A Minibinder Against GTP Pyrophosphokinase

The binder covers a largely helical surface of GTP pyrophosphokinase from Lachnospiraceae, where exposed nonpolar side chains lie among acidic ones, bordered by loops. All structures and binding effects described here come from computation rather than laboratory measurement.

Target sequence: MELDESKVKLAHEMAKKAHEGQLDKAGKDYIGHPEYVASLFETPKEKIIALLHDTLEDTDLSPECIKKEFGEQVLEAVVVLTKRKGEEYFSYIERVKAHPLARRIKIADLNHNIQIERLAHPEKRDYQRRKKYQEALRRLL

Starting binder, 66 residues: MSEEQKSNLSFLKKIGFEIPKEAEEDPEAFEEYKEKLKEALEEFKKMSDDEGSKKIYEYIIKRISQ

Predicted starting complex, target first:
Amino acid sequence: MELDESKVKLAHEMAKKAHEGQLDKAGKDYIGHPEYVASLFETPKEKIIALLHDTLEDTDLSPECIKKEFGEQVLEAVVVLTKRKGEEYFSYIERVKAHPLARRIKIADLNHNIQIERLAHPEKRDYQRRKKYQEALRRLL
Amino acid sequence: MSEEQKSNLSFLKKIGFEIPKEAEEDPEAFEEYKEKLKEALEEFKKMSDDEGSKKIYEYIIKRISQ
């Protein structure tokens, strides 16, 4: 399947709709996070995966819809990026590391998530979460 | 292996399942592994209250049942 800028625009619209009404920890529209991560990549495929990377985790968007519009490679990467029920967090990170495309997306994802200065009032749990993400990033690099 | 079995094997490996060597090399062993995996995913689906996990498990089951 050929992926181009029109497919990137479609993925963006789908992600915006799927995340509608969701807020990040700073209280801003959640879509800002996938948008930021996507902006770090140049290829349409990577942008599409970045835009969709939380949609199977956090929204009602279906795997079938992703496969239909963007192909099985995009779906596979999003599935890999989605933590499984009961999976230990660092086991999840090792699984992501084994998938070259998902690995690149996760590195960018983690680099955004460690920026807790976006929060107005960071708490102890925010700093603890940053430490976990920093360790995950070290394993991926 | 049939083309369908090759497709299922490739899919499972790409999404991070570790396939026993015997199942990679023997079509009958692969079918046994596949049926055991489907049973496990059905159990995970039933035990999960997380809708994201359920729809992924359901997709995987359907995808490898062809």

The binder's first helix lays F11, K14 and I15 against target E76. Its fourth helix sets K55, I56 and Y59 against a patch that includes target L56, P63 and L75. Each mutant is made from, and compared with, the best design so far, called the template. Changes are always in the binder.

The first mutant changes F to Y at position 11 and Y to N at position 59. F11 rests on target E76, and Y59 on target P63, E64, K67 and L75. If both changes are made, binding is likely to be far poorer. No reliable binding mode emerges. Asparagine may be too small to replace the ring, but the added hydroxyl at 11 could also contribute.

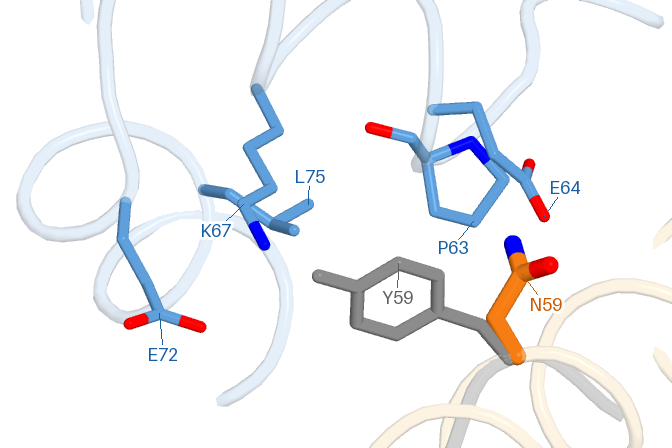
Y to N at position 59, overlaid on the template's pose near target P63, K67 and L75, with the old side chain gray, the new orange and target residues blue. Only one of the repeated predictions is pictured each time, with dashes for its possible hydrogen bonds; only those that persist from model to model count as bonds in the text.

Next comes K to E at position 55. The lysine lies against target L56 and P63 and hydrogen-bonds to the backbone of target T59 and L61. The mutant is predicted to be strongly affinity-reducing. The complex cannot be modelled with confidence, probably because glutamate cannot donate hydrogen bonds to backbone carbonyls and brings negative charge near target D60.

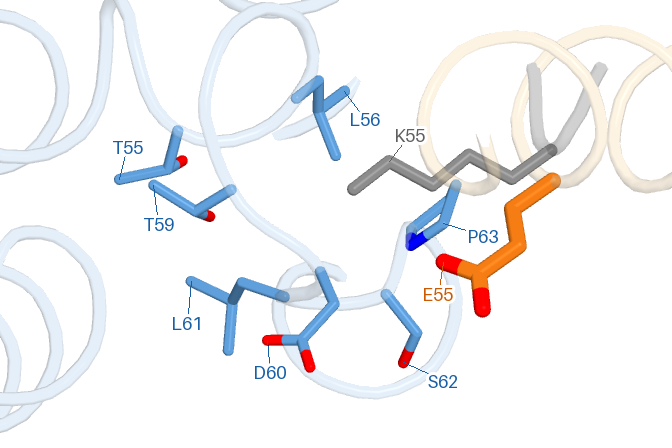
K to E at position 55, with target L56, T59, D60, L61 and P63.

Another mutant combines I to V at position 15 with E to K at position 51. I15 contacts target E76 and V79 and makes a backbone hydrogen bond to target R84, while E51 has no steady partner. The predicted effect on binding is favorable. V15 keeps the packing without that bond, and K51 grazes target D60. Binder D50 now touches target K85, and binder S53 and K55 bond to the backbone of target K85 and L56, respectively. A positive charge may suit this acidic neighborhood, although neither change is tested alone. Both enter the template.

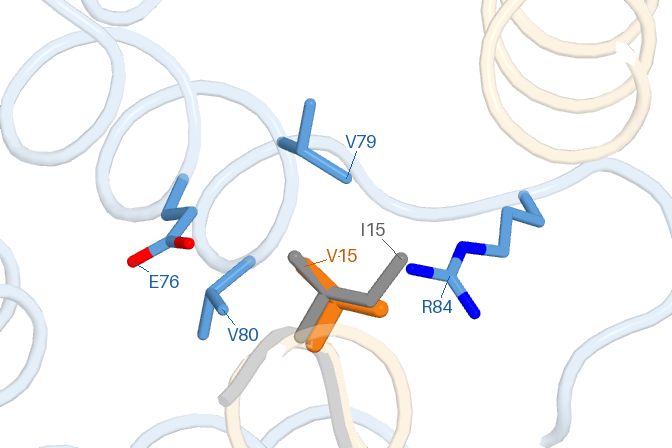
I to V at position 15, with target E76, V79, V80 and R84.

K to E at position 14 is paired with Y to A at position 59. K14 leans on target E76, and Y59, besides its packing, now hydrogen-bonds to target K67. With these changes, binding is likely to be much weaker. The model finds no dependable placement. Repulsion from target E76 and loss of the ring are both plausible causes.

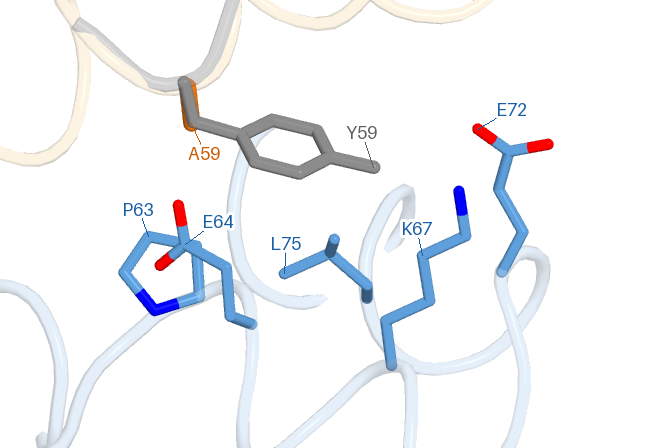
Y to A at position 59, overlaid on the template's pose near target P63, E64, K67 and L75.

K to Y at position 14 and D to A at position 50 replace residues touching target E76 and K85, respectively. The prediction classes this mutant as sharply affinity-reducing. Its position on the target is uncertain. Each change removes a charge complementary to its neighbor, so either could be responsible.

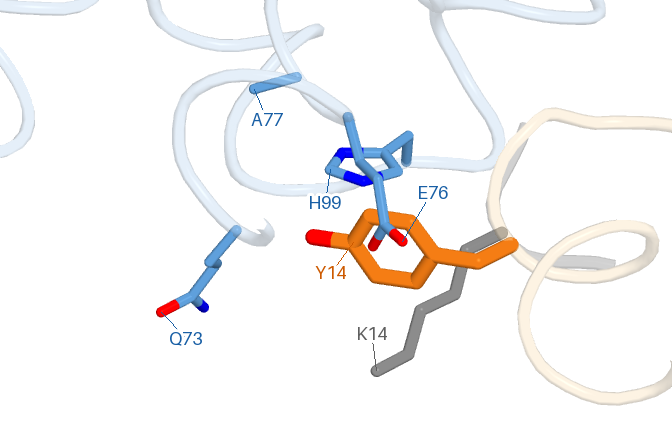
K to Y at position 14, with target Q73, E76, A77 and H99.

S to I at position 53 replaces a serine that hydrogen-bonds to the backbone of target K85. The computed effect is highly detrimental. Isoleucine only brushes target T82, K83 and K85. Binder G16 gains a backbone bond to target R84, but binder D50 loses target K85, binder Y57 loses its packing on target R84, and binder K55 loses its bond to target L56. A small hydroxyl group seems to seat this loop better than a branched hydrocarbon.

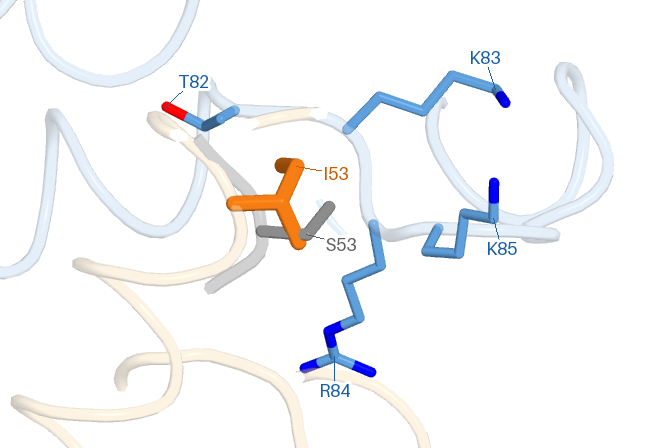
S to I at position 53, with target T82, K83, R84 and K85.

Y to F at position 59 removes the hydroxyl that bonds to target K67. If this change is made alone, binding is likely to be poorer. The ring keeps all four packing partners, but the hydrogen bond disappears, as does the contact of binder Y57 with target R84. The hydroxyl may help steady the helix in this template.

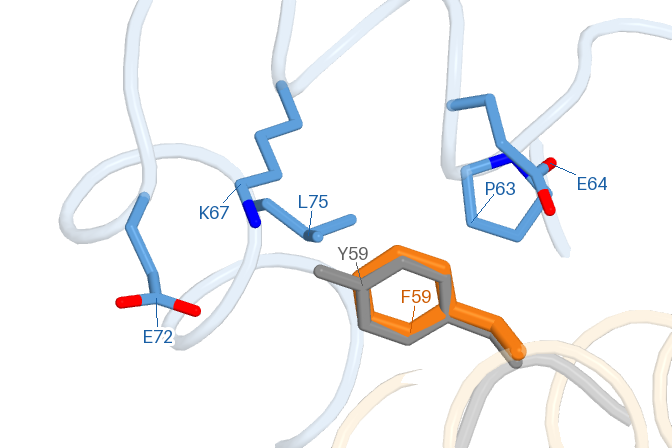
Y to F at position 59, with target P63, E64, K67 and L75.

G to E at position 16 accompanies Y to I at position 59. G16, in a loop, just reaches target R95, while Y59 covers target P63 and L75. The mutant is computed to be strongly affinity-reducing. No convincing complex forms. The loop may need glycine's flexibility, or isoleucine may substitute poorly for a flat ring.

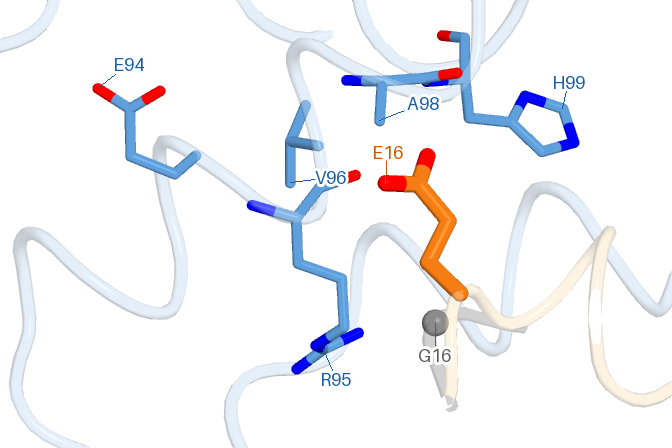
G to E at position 16, overlaid on the template's pose near target E94, R95 and H99.

S to F at position 53 is combined with Y to F at position 59, replacing the residues bonded to target K85 and K67. The predicted effect is very unfavorable. F53 lies along target K83, R84 and K85, binder F17 reaches target R84, and F59 keeps its packing. However, both hydrogen bonds vanish, binder D49 and D50 lose target K85, and binder K55 loses its bond to target L56. The decline exceeds that with F59 alone, again suggesting that nonpolar bulk at 53 disturbs the surrounding contacts.

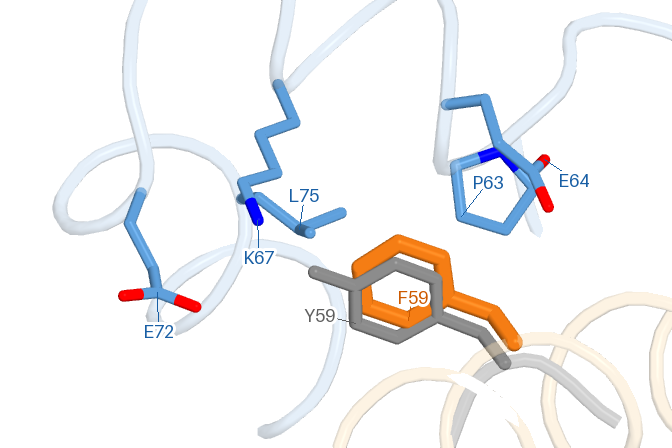
Y to F at position 59 in the mutant also carrying F53, with target P63, E64, K67 and L75.

G to A at position 52 is also tried with Y to F at position 59. G52 makes only glancing contact with target L56, and Y59 packs around target P63 and bonds to target K67. With both changes, binding is likely to be better. A52 rests against target E57, and F59 retains the ring's packing. Since F59 alone fares worse in the same template, the gain points to alanine, which adds a methyl contact and generally stabilizes helices relative to glycine. Both changes are carried forward.

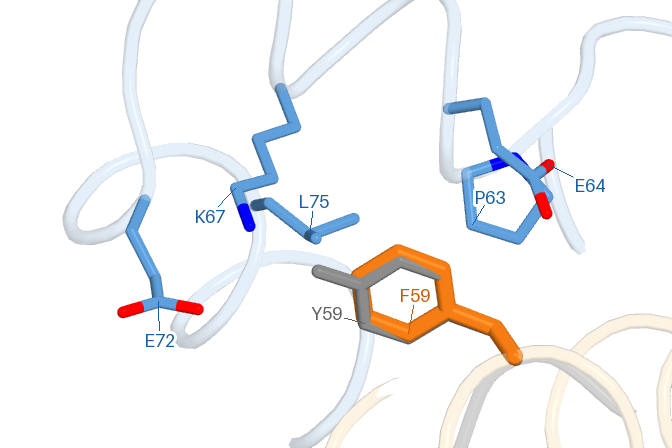
Y to F at position 59 in the mutant also carrying A52, with target P63, E64, K67 and L75.

The following mutant has K to H at position 51 and I to K at position 56. K51 now forms a salt bridge with target D60, and I56 sits against target L56 and T82. Its predicted class is severely affinity-reducing. The binder finds no trustworthy orientation. Histidine probably weakens the salt bridge, and lysine puts charge into a largely nonpolar contact, but their effects cannot be separated.

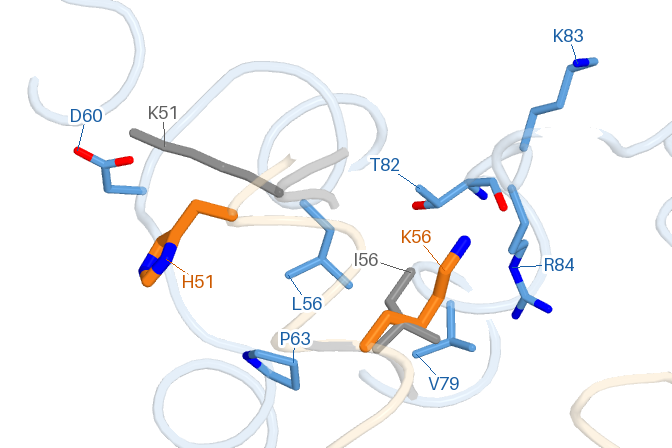
K to H at position 51 and I to K at position 56, overlaid on the template's pose near target L56, D60 and T82.

V to A at position 15 shortens a side chain touching target E76 and V79. The modelled effect is markedly detrimental. No reliable complex remains. Isoleucine and valine both support modelled binding here, so a lone methyl group probably fills too little space.

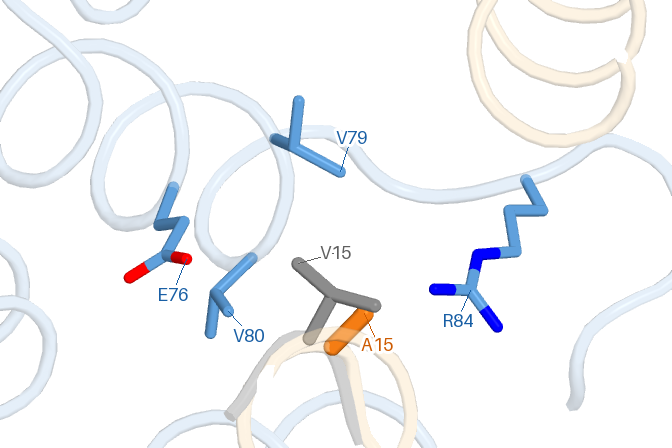
V to A at position 15, with target E76, V79 and V80.

F to H at position 11 joins K to R at position 55. F11 contacts target E76, and K55 bonds to the backbone of target L56, T59 and L61. If these changes are made, binding is likely to be far poorer. The docking becomes uncertain. Histidine is more polar than phenylalanine, and arginine's broad tip may fit badly where lysine's compact one sits.

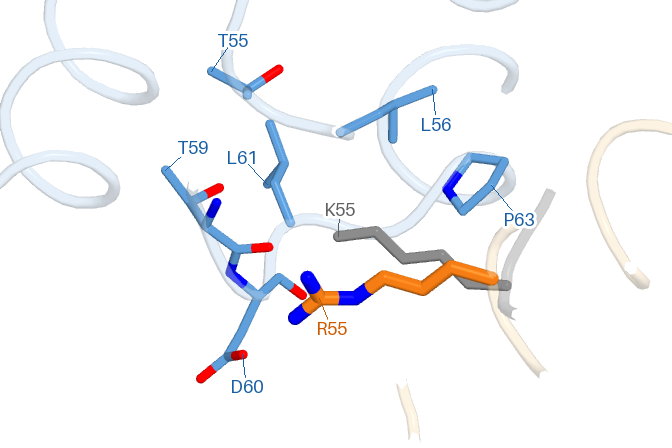
K to R at position 55, overlaid on the template's pose near target L56, T59 and L61.

K to N at position 14 replaces the lysine lying against target E76. This mutant is predicted to be affinity-enhancing. Asparagine keeps that contact and adds a hydrogen bond to the same glutamate. A short, well-placed donor apparently serves better than a long, flexible cation. N14 joins the template.

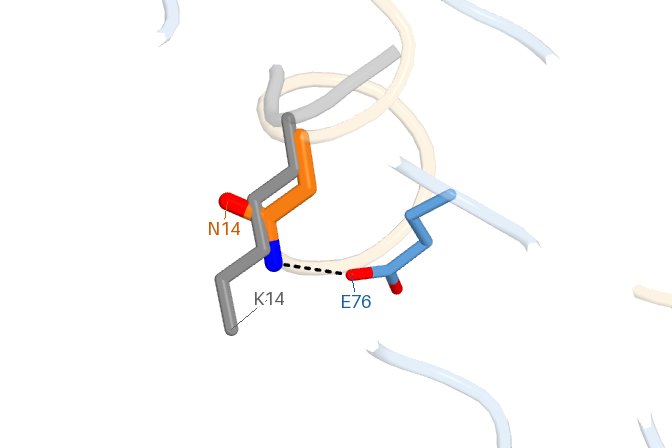
K to N at position 14, with target E76.

K to R at position 55 is paired with F to W at position 59. K55 holds three target backbone groups, and F59 covers target P63, E64, K67 and L75. The computed effect is strongly detrimental. R55 adds a backbone bond to target D60 but stops packing on target L56, while W59 shifts to target L75, E76 and V79. Binder I56 trades target L56 for V79, and binder N14 and A52 lose their packing. The larger side chains seem to displace the helix, though neither can be blamed individually.

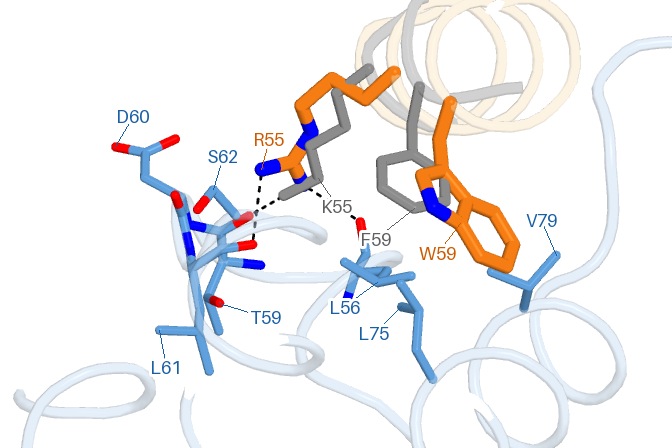
K to R at position 55 and F to W at position 59, with target L56, D60, L75 and V79.

G to V at position 16 and D to W at position 50 alter loop residues that skim target R95 and touch target K85, respectively. With these changes, binding is likely to be much weaker. No credible arrangement is found. Valine may strain its loop, or tryptophan may crowd the lysine that aspartate complemented.

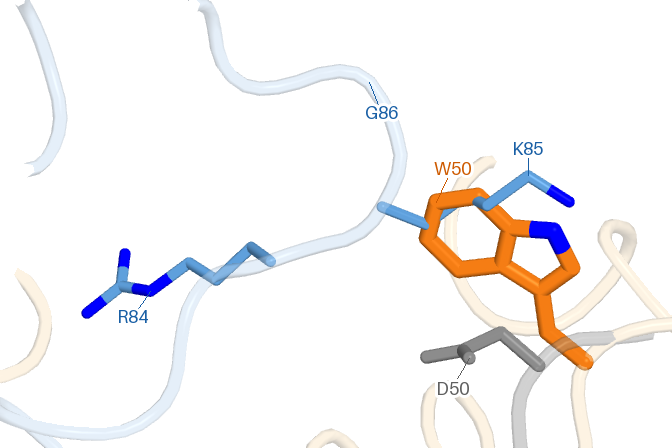
D to W at position 50, overlaid on the template's pose near target R84, K85 and G86.

The best design overall carries N14, V15, K51, A52 and F59. Its interface is modelled with confidence, and it is predicted to bind far better than the starting design.

Final binder: MSEEQKSNLSFLKNVGFEIPKEAEEDPEAFEEYKEKLKEALEEFKKMSDDKASKKIYEFIIKRISQ

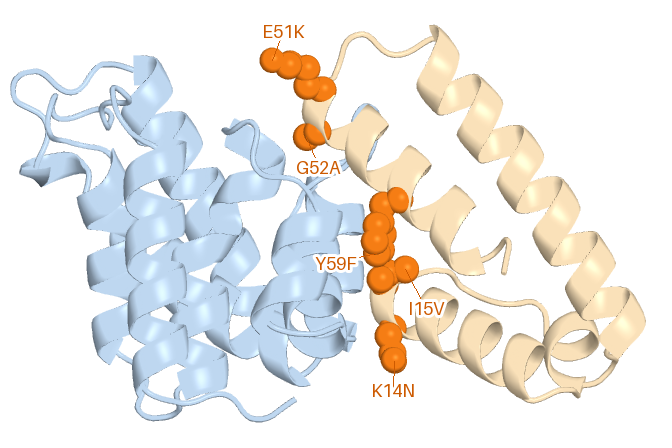
The final complex, with the target pale blue, the binder pale orange and side chains that differ from the start as orange spheres.

Against this target, the predictions favor a fourth helix with lysine at 55 bonding to the target's backbone, nonpolar I56 against target L56 and T82, and an aromatic ring at 59 over target P63 and L75. Phenylalanine serves there when accompanied by alanine at 52. Small, polar S53 secures the loop at target K85, and the favored designs keep D50 beside it and K51 near target D60. On the first helix, the predictions favor F11, the hydrogen-bond donor N14 and branched V15 around target E76 and V79.

They argue most directly against glutamate at 55, large nonpolar residues at 53 and alanine at 15. Nonaromatic residues or tryptophan at 59, arginine at 55, lysine at 56 and replacements of F11, G16 or D50 also look unfavorable, although these appear only in combination with other changes.